User: A loop cysteine, flanked by an asparagine and an aspartate, marks this site on arsenate reductase from Rhodobacterales.

The target is: MKIFGLKNCDKCRAAKKALSAESIFDIKKNPIPTSILKEAYEKFGTALLNRNSTTWRALNLSERDQDQLSLMKKYPTLIKRPLIKTDDGRLFSGWNDRLKETIFS

The starting 68-residue minibinder is: QPDFKIKMHKVGNGYLFEVTFSSGIVVKILFTRNDDGSYEYESKNMEKLSEELFDEIIDAALELIKNQ

Predicted complex (target, then binder):
């Protein structure tokens, strides 16, 4: 079980506790593996982009039109938190209590 | 069991929590609200806390917000 996000994010903390994960992969300290980010972007598309971040709001229109995968690699806070990869390879974006039921099914 | 007191202050669109331990150490944690209602936490001294104590403090803070 891998949780990509930030320790200072309440959704990431909730996911770690609910999934009994050992740690959160800190996406500001370490680049998320490109293969995982690409797989997530293929699955979630534009829904993977965190438009609520201050980073997104600071971008001008030209910057926002850039390749979104490249933007998320350059600015990890643009990746919607948490991004969860299960041991069997399933991907989930975001966290709520209903997701726990889906993950353990 | 860690013995701490927690005090909440509303600041802007978020909350400032003052956590006072029996040792006299004070930790301040800023909760900033995102547009989706989730919070981000900031603290200068949080790295000195065990993960268990950190989780207890955040849980207490979120409960105070909920019961407001």
């Amino acid at each position: 079980m891998k949780i990509f996000g930030l320790k200072n994010c309440d959704k990431c903390r909730a996911a770690k506790k609910a999934l009994s994960a050992e740690s959160i992969f800190d996406i500001k300290k370490n680049p998320i593996p490109t293969s995982i980010l690409k797989e997530a972007y293929e699955k979630f598309g534009t829904a993977l982009l965190n438009r609520n971040s201050t980073t997104w709001r600071a971008l001008n229109l030209s910057e926002r039109d850039q390749d979104q995968l490249s933007l998320m690699k350059k600015y990890p806070t643009l990746i919607k938190r948490p991004l969860i990869k299960t041991d069997d390879g399933r991907l989930f974006s975001g966290w709520n209590d209903r997701l726990k039921e889906t993950i353990f099914s | 069991q860690p013995d701490f007191k927690i005090k909440m202050h509303k600041v802007g669109n978020g909350y400032l929590f003052e956590v006072t331990f029996s040792s006299g150490i004070v930790v301040k944690i800023l909760f900033t609200r995102n547009d989706d209602g989730s919070y981000e936490y900031e603290s200068k001294n949080m790295e000195k806390l065990s993960e268990e104590l950190f989780d207890e403090i955040i849980d207490a803070a979120l409960e105070l917000i909920k019961n407001q």

How do they meet?

Advisor: Binder strand 4 pairs with the backbone on either side of target Cys9, while helix 2 faces the target helix bearing Arg13 and Lys17. Every structure and binding outcome here comes from computation, not experiment.

User: Take p.Tyr41Asn + p.Asp55Ser. Binder Tyr41, in strand 4, lies against target Asn8, Cys9 and Asp10; Asp55, in helix 2, salt-bridges target Arg13.

Advisor: This mutant ranks worse than the start. It has no reliable pose, and losing either the ring or the charge could be responsible.

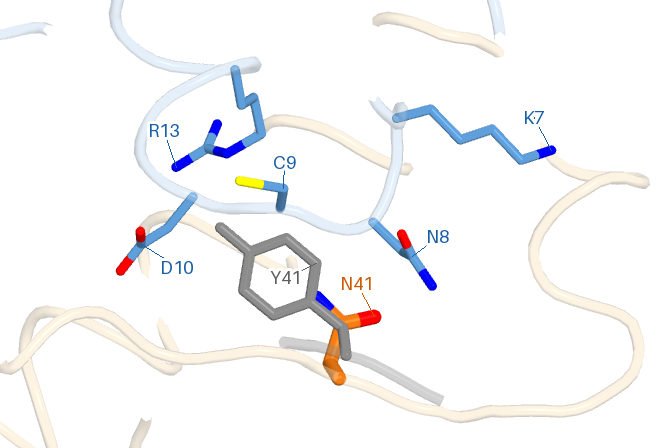
Mutation p.Tyr41Asn is overlaid on the earlier pose near target Asn8 and Asp10, with the old side chain gray, the new orange and target residues blue. In every panel, a dashed line is a polar contact in that particular model; the discussion ignores those that don't recur across predictions.

User: What about p.Asp36Asn + p.Glu40Lys + p.Glu51Asp + p.Asp59Leu? These binder acids pair with target Lys11, Arg81, Lys16 and Arg13/Lys17, respectively.

Advisor: Predicted binding is weaker, with no clear placement. Shedding negative charge probably suits this basic surface poorly.

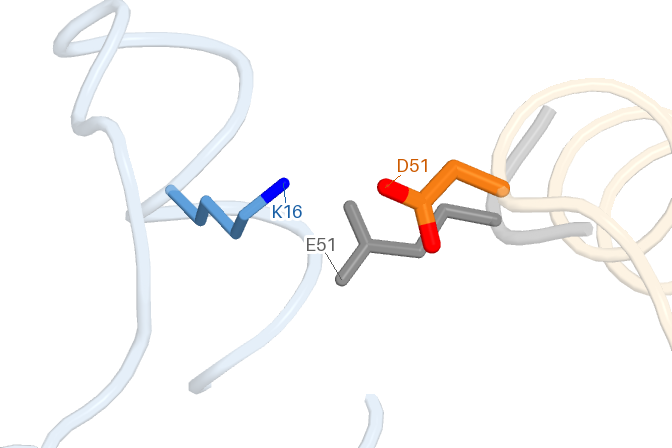
Mutation p.Glu51Asp is overlaid on the earlier pose beside target Lys16.

User: And p.Asp36Leu + p.Tyr39Phe + p.Glu40Arg? Binder Tyr39 shares backbone hydrogen bonds with target Asp10, and the acids reach target Lys11 and Arg81.

Advisor: It ranks worse. The pose is uncertain, though an arginine facing target Arg81 may be repelled.

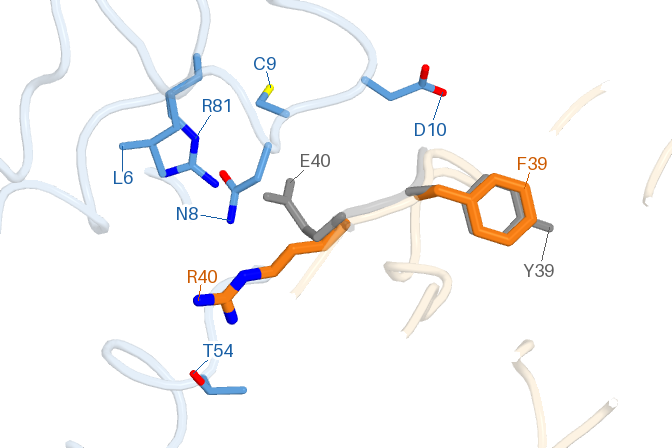
Mutations p.Glu40Arg + p.Tyr39Phe appear with target Cys9, Asp10 and Arg81.

User: How does p.Glu40Asn + p.Asp59Phe fare? Binder Glu40 touches target Cys9 and Arg81, while Asp59 bridges target Arg13 and Lys17.

Advisor: The modelled interaction gets weaker. No dependable pose emerges, perhaps because phenylalanine cannot replace the salt bridges from helix 2.

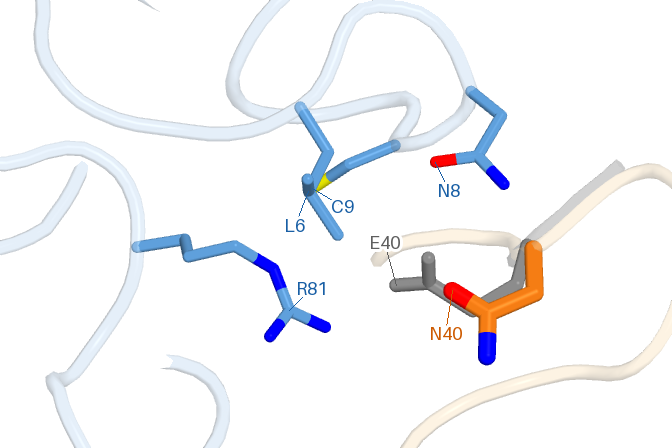
Mutation p.Glu40Asn is overlaid on the earlier pose near target Cys9 and Arg81.

User: Consider p.Glu40Ala + p.Phe54Ile, changing that same glutamate and a helix 2 ring that grazes target Lys7 and Arg13.

Advisor: This ranks worse too. Without a trustworthy pose, contacts cannot say which mutation matters.

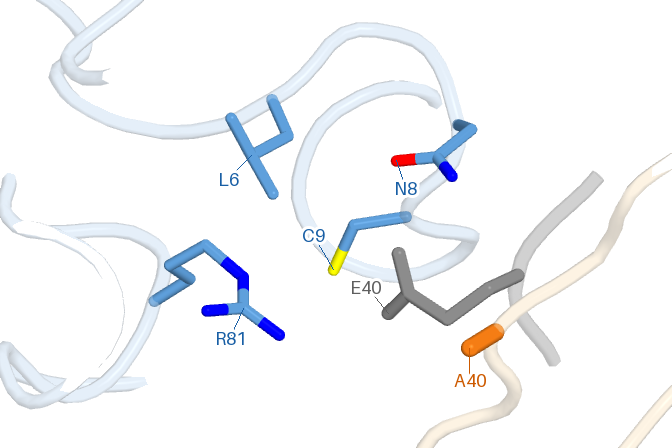
Mutation p.Glu40Ala appears with target Cys9 and Arg81.

User: What of p.Glu40Leu + p.Asp59Asn, neutralizing the partners of target Arg81, Arg13 and Lys17?

Advisor: Predicted binding is weaker, so the start remains the running best. The placement is unresolved; lost charge may contribute, but neither mutation is isolated.

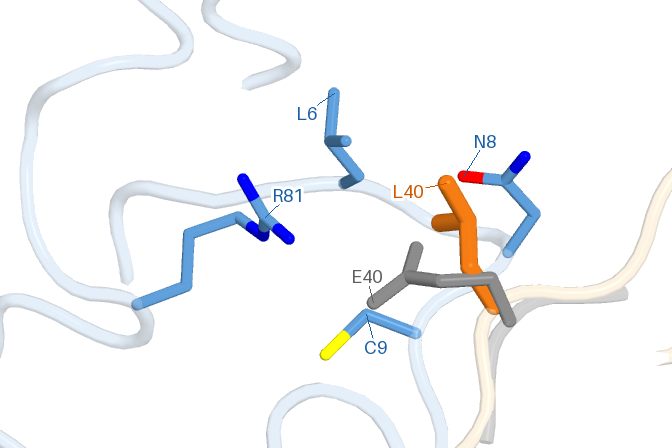
Mutation p.Glu40Leu appears with target Cys9 and Arg81.

User: Take p.Tyr39Ile + p.Tyr41Trp. These strand 4 tyrosines pair through their backbones with target Asp10 and Asn8, respectively.

Advisor: The mutant ranks far better and becomes the running best. Both backbone pairings persist. Binder Trp41 adds hydrogen bonding to target Asn8 and reaches Arg13, while binder Ile39 and Leu62 settle against target Asp10. Plausibly the larger ring covers more surface and the branched isoleucine favors the strand, though their contributions cannot be separated.

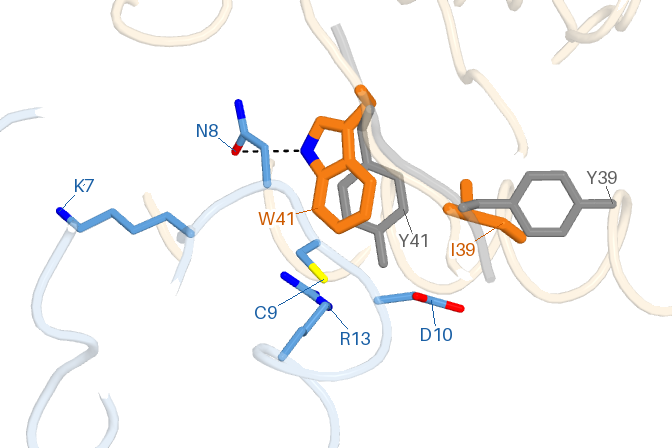
Mutations p.Tyr41Trp + p.Tyr39Ile appear with target Asn8, Cys9, Asp10 and Arg13.

User: And p.Ser43Glu + p.Phe54Tyr? Binder Ser43, in helix 1, has no lasting contact, and Phe54 only brushes target Asn8 and Arg13.

Advisor: Predicted binding is stronger, and both are carried forward. Each new residue hydrogen-bonds to target Asn8, whose amide probably benefits from nearby polar partners.

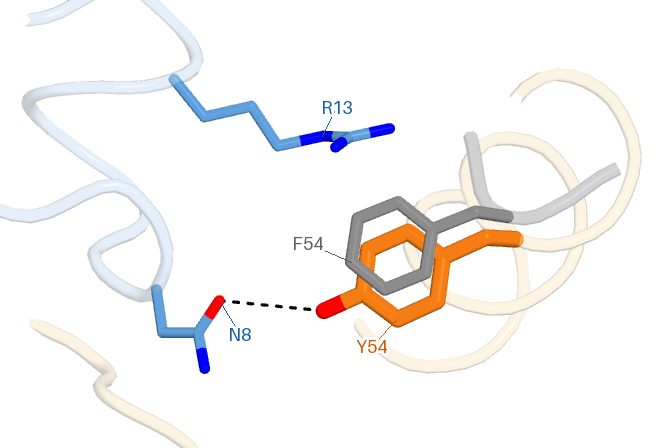
Mutation p.Phe54Tyr appears with target Asn8 and Arg13.

User: What about p.Ile39Arg + p.Asp55Tyr + p.Ile58Val + p.Asp59Glu? Binder Ile39 holds target Asp10; the other three meet target Arg13, with Asp59 also reaching Lys17.

Advisor: It ranks far worse than the running best, with no credible pose. Disturbing the strand and helix contacts together may be too much.

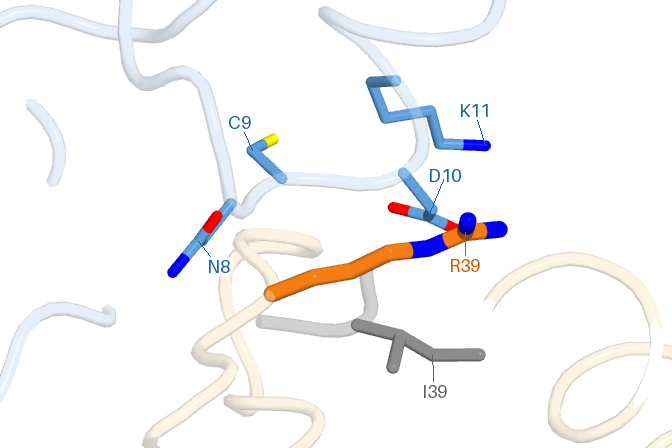
Mutation p.Ile39Arg is overlaid on the earlier pose near target Asp10 and Lys11.

User: Consider p.Tyr54Lys + p.Asp59Ala. Binder Tyr54 hydrogen-bonds to target Asn8, and Asp59 bridges target Arg13 and Lys17.

Advisor: The modelled interaction gets weaker. Neither replacement keeps a stable contact, and target Arg13 also loses its packing with binder Ile58 and a backbone hydrogen bond with Asp55. A less acidic helix 2 likely sits more loosely on this basic patch.

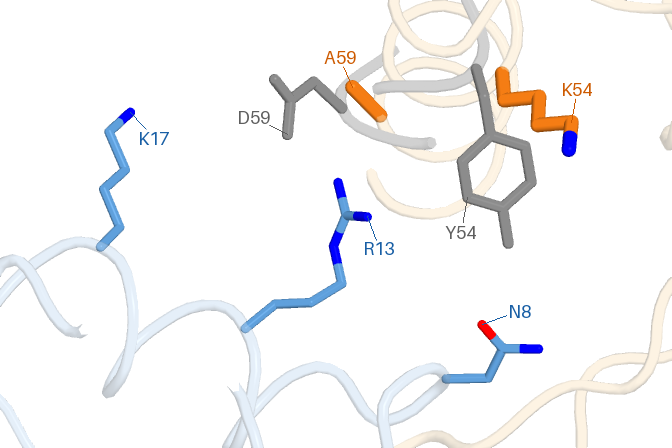
Mutations p.Asp59Ala + p.Tyr54Lys appear with target Asn8, Arg13 and Lys17.

User: How about p.Ser38Asp + p.Ile39Val + p.Glu43Met + p.Ile58Glu? The old residues touch target Lys11, Asp10, Asn8 and Arg13, in that order.

Advisor: Predicted binding is far weaker, and the pose is unsettled. Added acids apparently cannot make up for the packing and hydrogen bonding they accompany out of place, though the cause remains uncertain.

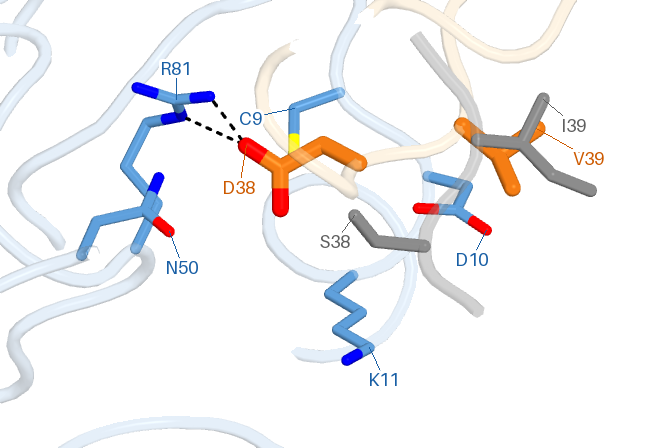
Mutations p.Ile39Val + p.Ser38Asp appear with target Cys9, Asp10 and Lys11.

User: Take p.Asp35Asn + p.Ser38Arg + p.Trp41Met + p.Glu43Gln. Binder loop residue Asp35 salt-bridges target Arg57, Ser38 touches target Lys11, and Trp41 and Glu43 bond to target Asn8.

Advisor: This mutant ranks worse. It docks differently: binder Arg38 pairs with target Glu42, Met41 and Gln43 bond to target Arg51, and Asn35 has no regular partner. The replaced residues probably help specify the original placement.

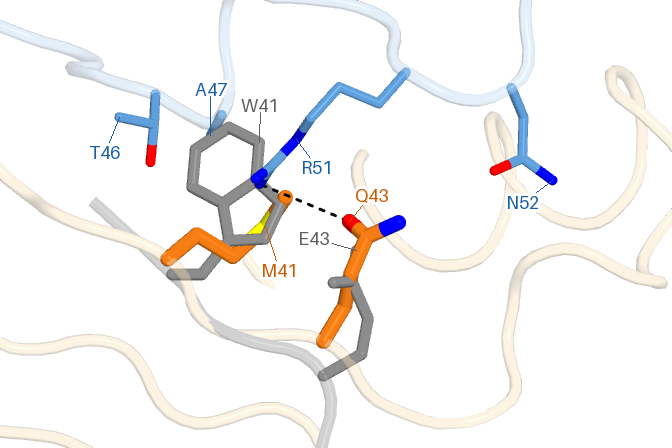
Mutations p.Trp41Met + p.Glu43Gln appear near target Thr46, Ala47 and Arg51, with the old binder overlaid on the new pose.

User: What of p.Lys10Pro + p.Val11Glu + p.Phe21Pro + p.Glu40Leu? The first three, in binder strands 1 and 2, lack lasting target contacts; Glu40 meets target Cys9 and Arg81.

Advisor: It ranks better, and all four join the running best. Binder Leu40 still rests on target Cys9, without the Arg81 salt bridge. Binder Asp36 gains a hydrogen bond to target Asn50, while Tyr54 loses its bond to target Asn8. That salt bridge is therefore dispensable here, so the earlier leucine mutant may have suffered from p.Asp59Asn or its different background. The contacts do not clearly explain the gain, and prolines usually disrupt strands.

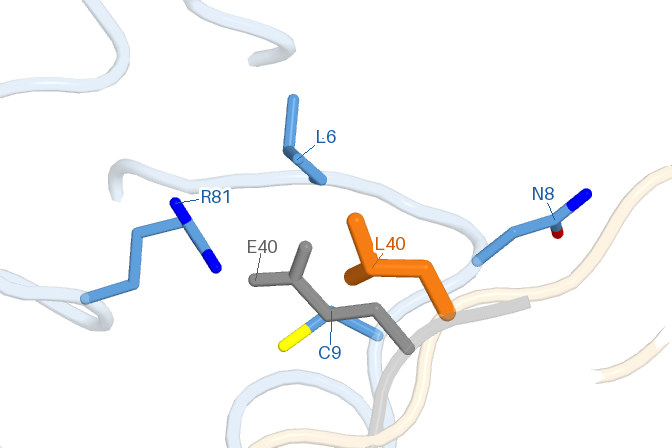
Mutation p.Glu40Leu appears with target Cys9 and Arg81.

User: And p.Gln1Gly + p.Asn34Thr + p.Ser38Tyr? Binder Gln1 has no regular partner, Asn34 grazes target Arg81, and Ser38 now only skims target Cys9, Asp10, Lys11 and Arg81.

Advisor: The modelled interaction gets stronger, so all three stay. Binder Tyr38 nestles against target Cys9, Lys11 and Arg81 and hydrogen-bonds to the Arg81 backbone. The other two make no persistent contact, suggesting, without proving, that the ring helps by filling space that serine leaves open.

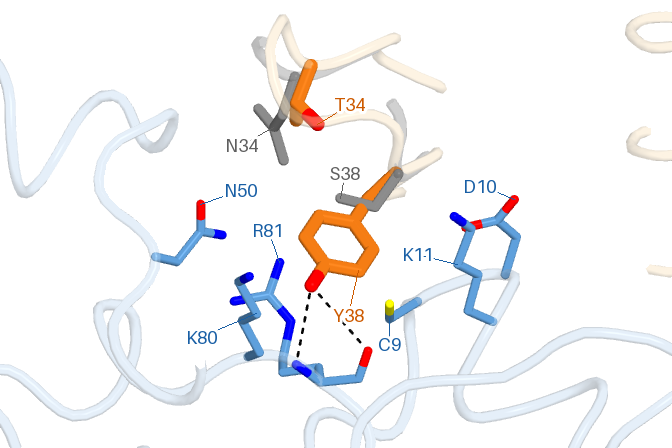
Mutations p.Ser38Tyr + p.Asn34Thr appear with target Cys9, Lys11 and Arg81.

User: Consider p.Leu49Phe + p.Tyr54Gln. Binder loop residue Leu49 has no stable contact, and Tyr54 again bonds to target Asn8 in the running best.

Advisor: Predicted binding is stronger, and both are kept. Neither new residue holds the target. Binder Trp41 and Glu43 each lose a hydrogen bond to target Asn8, but Glu43 now leans on that asparagine and salt-bridges target Lys29, close to the like-charged Asp26. The benefit may thus be indirect.

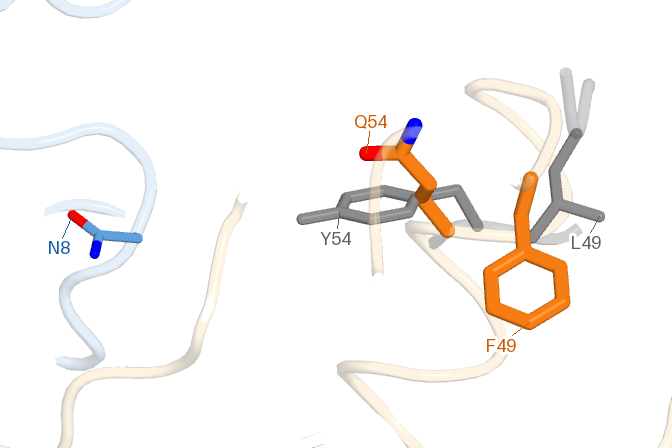
Mutations p.Tyr54Gln + p.Leu49Phe appear with target Asn8.

User: What about p.Tyr38His + p.Glu43Arg? Binder Tyr38 sits against target Cys9, Lys11 and Arg81, and Glu43 by target Asn8, Asp26 and Lys29.

Advisor: It ranks about the same, leaving the running best unchanged. Binder His38 keeps the packing but not the hydrogen bond. Arg43 bonds to target Asn8 and pairs with target Asp26, now facing like charge at Lys29. Binder Asp36 trades contact with target Ser53 for a salt bridge to Arg81. These exchanges may roughly cancel.

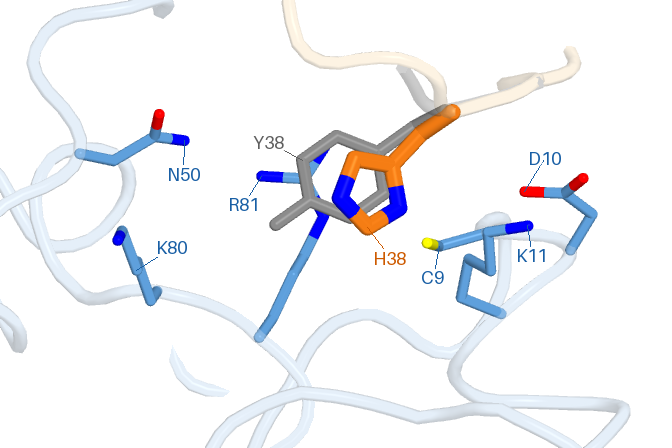
Mutation p.Tyr38His appears with target Cys9, Lys11 and Arg81.

User: Which design is best overall, and what does this target want?

Advisor: The mutant that adds p.Leu49Phe + p.Tyr54Gln leads, ranking far better than the start, with a confidently predicted interface.

Its sequence is: GPDFKIKMHPEGNGYLFEVTPSSGIVVKILFTRTDDGYILWEEKNMEKFSEELQDEIIDAALELIKNQ

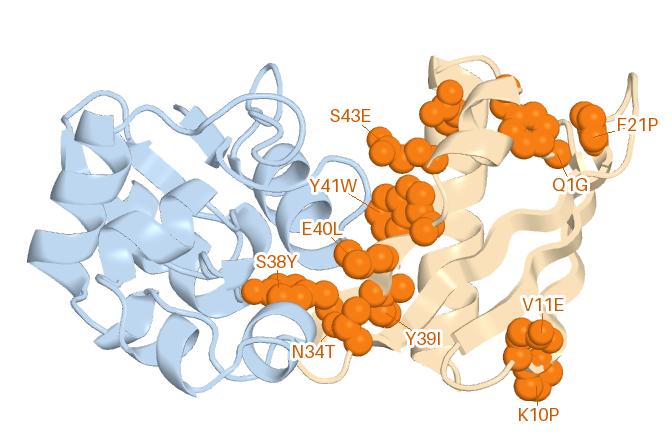
The whole final complex shows the target in pale blue and the binder in pale orange, with side chains that differ from the start as orange spheres.

The predictions favor a binder strand whose backbone pairs with target Asn8 and Asp10. It carries an aromatic ring at 38, a branched hydrophobic residue at 39 and tryptophan at 41, with leucine sufficient at 40 against target Cys9.

On helix 2, they favor acids at 55 and 59 facing target Arg13 and Lys17, with hydrophobic Ile58 and Leu62 against target Arg13 and Asp10. Binder loop acids Asp35 and Asp36 reach target Arg57 and Asn50, and binder position 43 appears to accept either charge.

They disfavor mutants that strip the helix 2 acids, remove the ring at 41 or replace the packing isoleucines, although each lesson rests on mutations made in combination.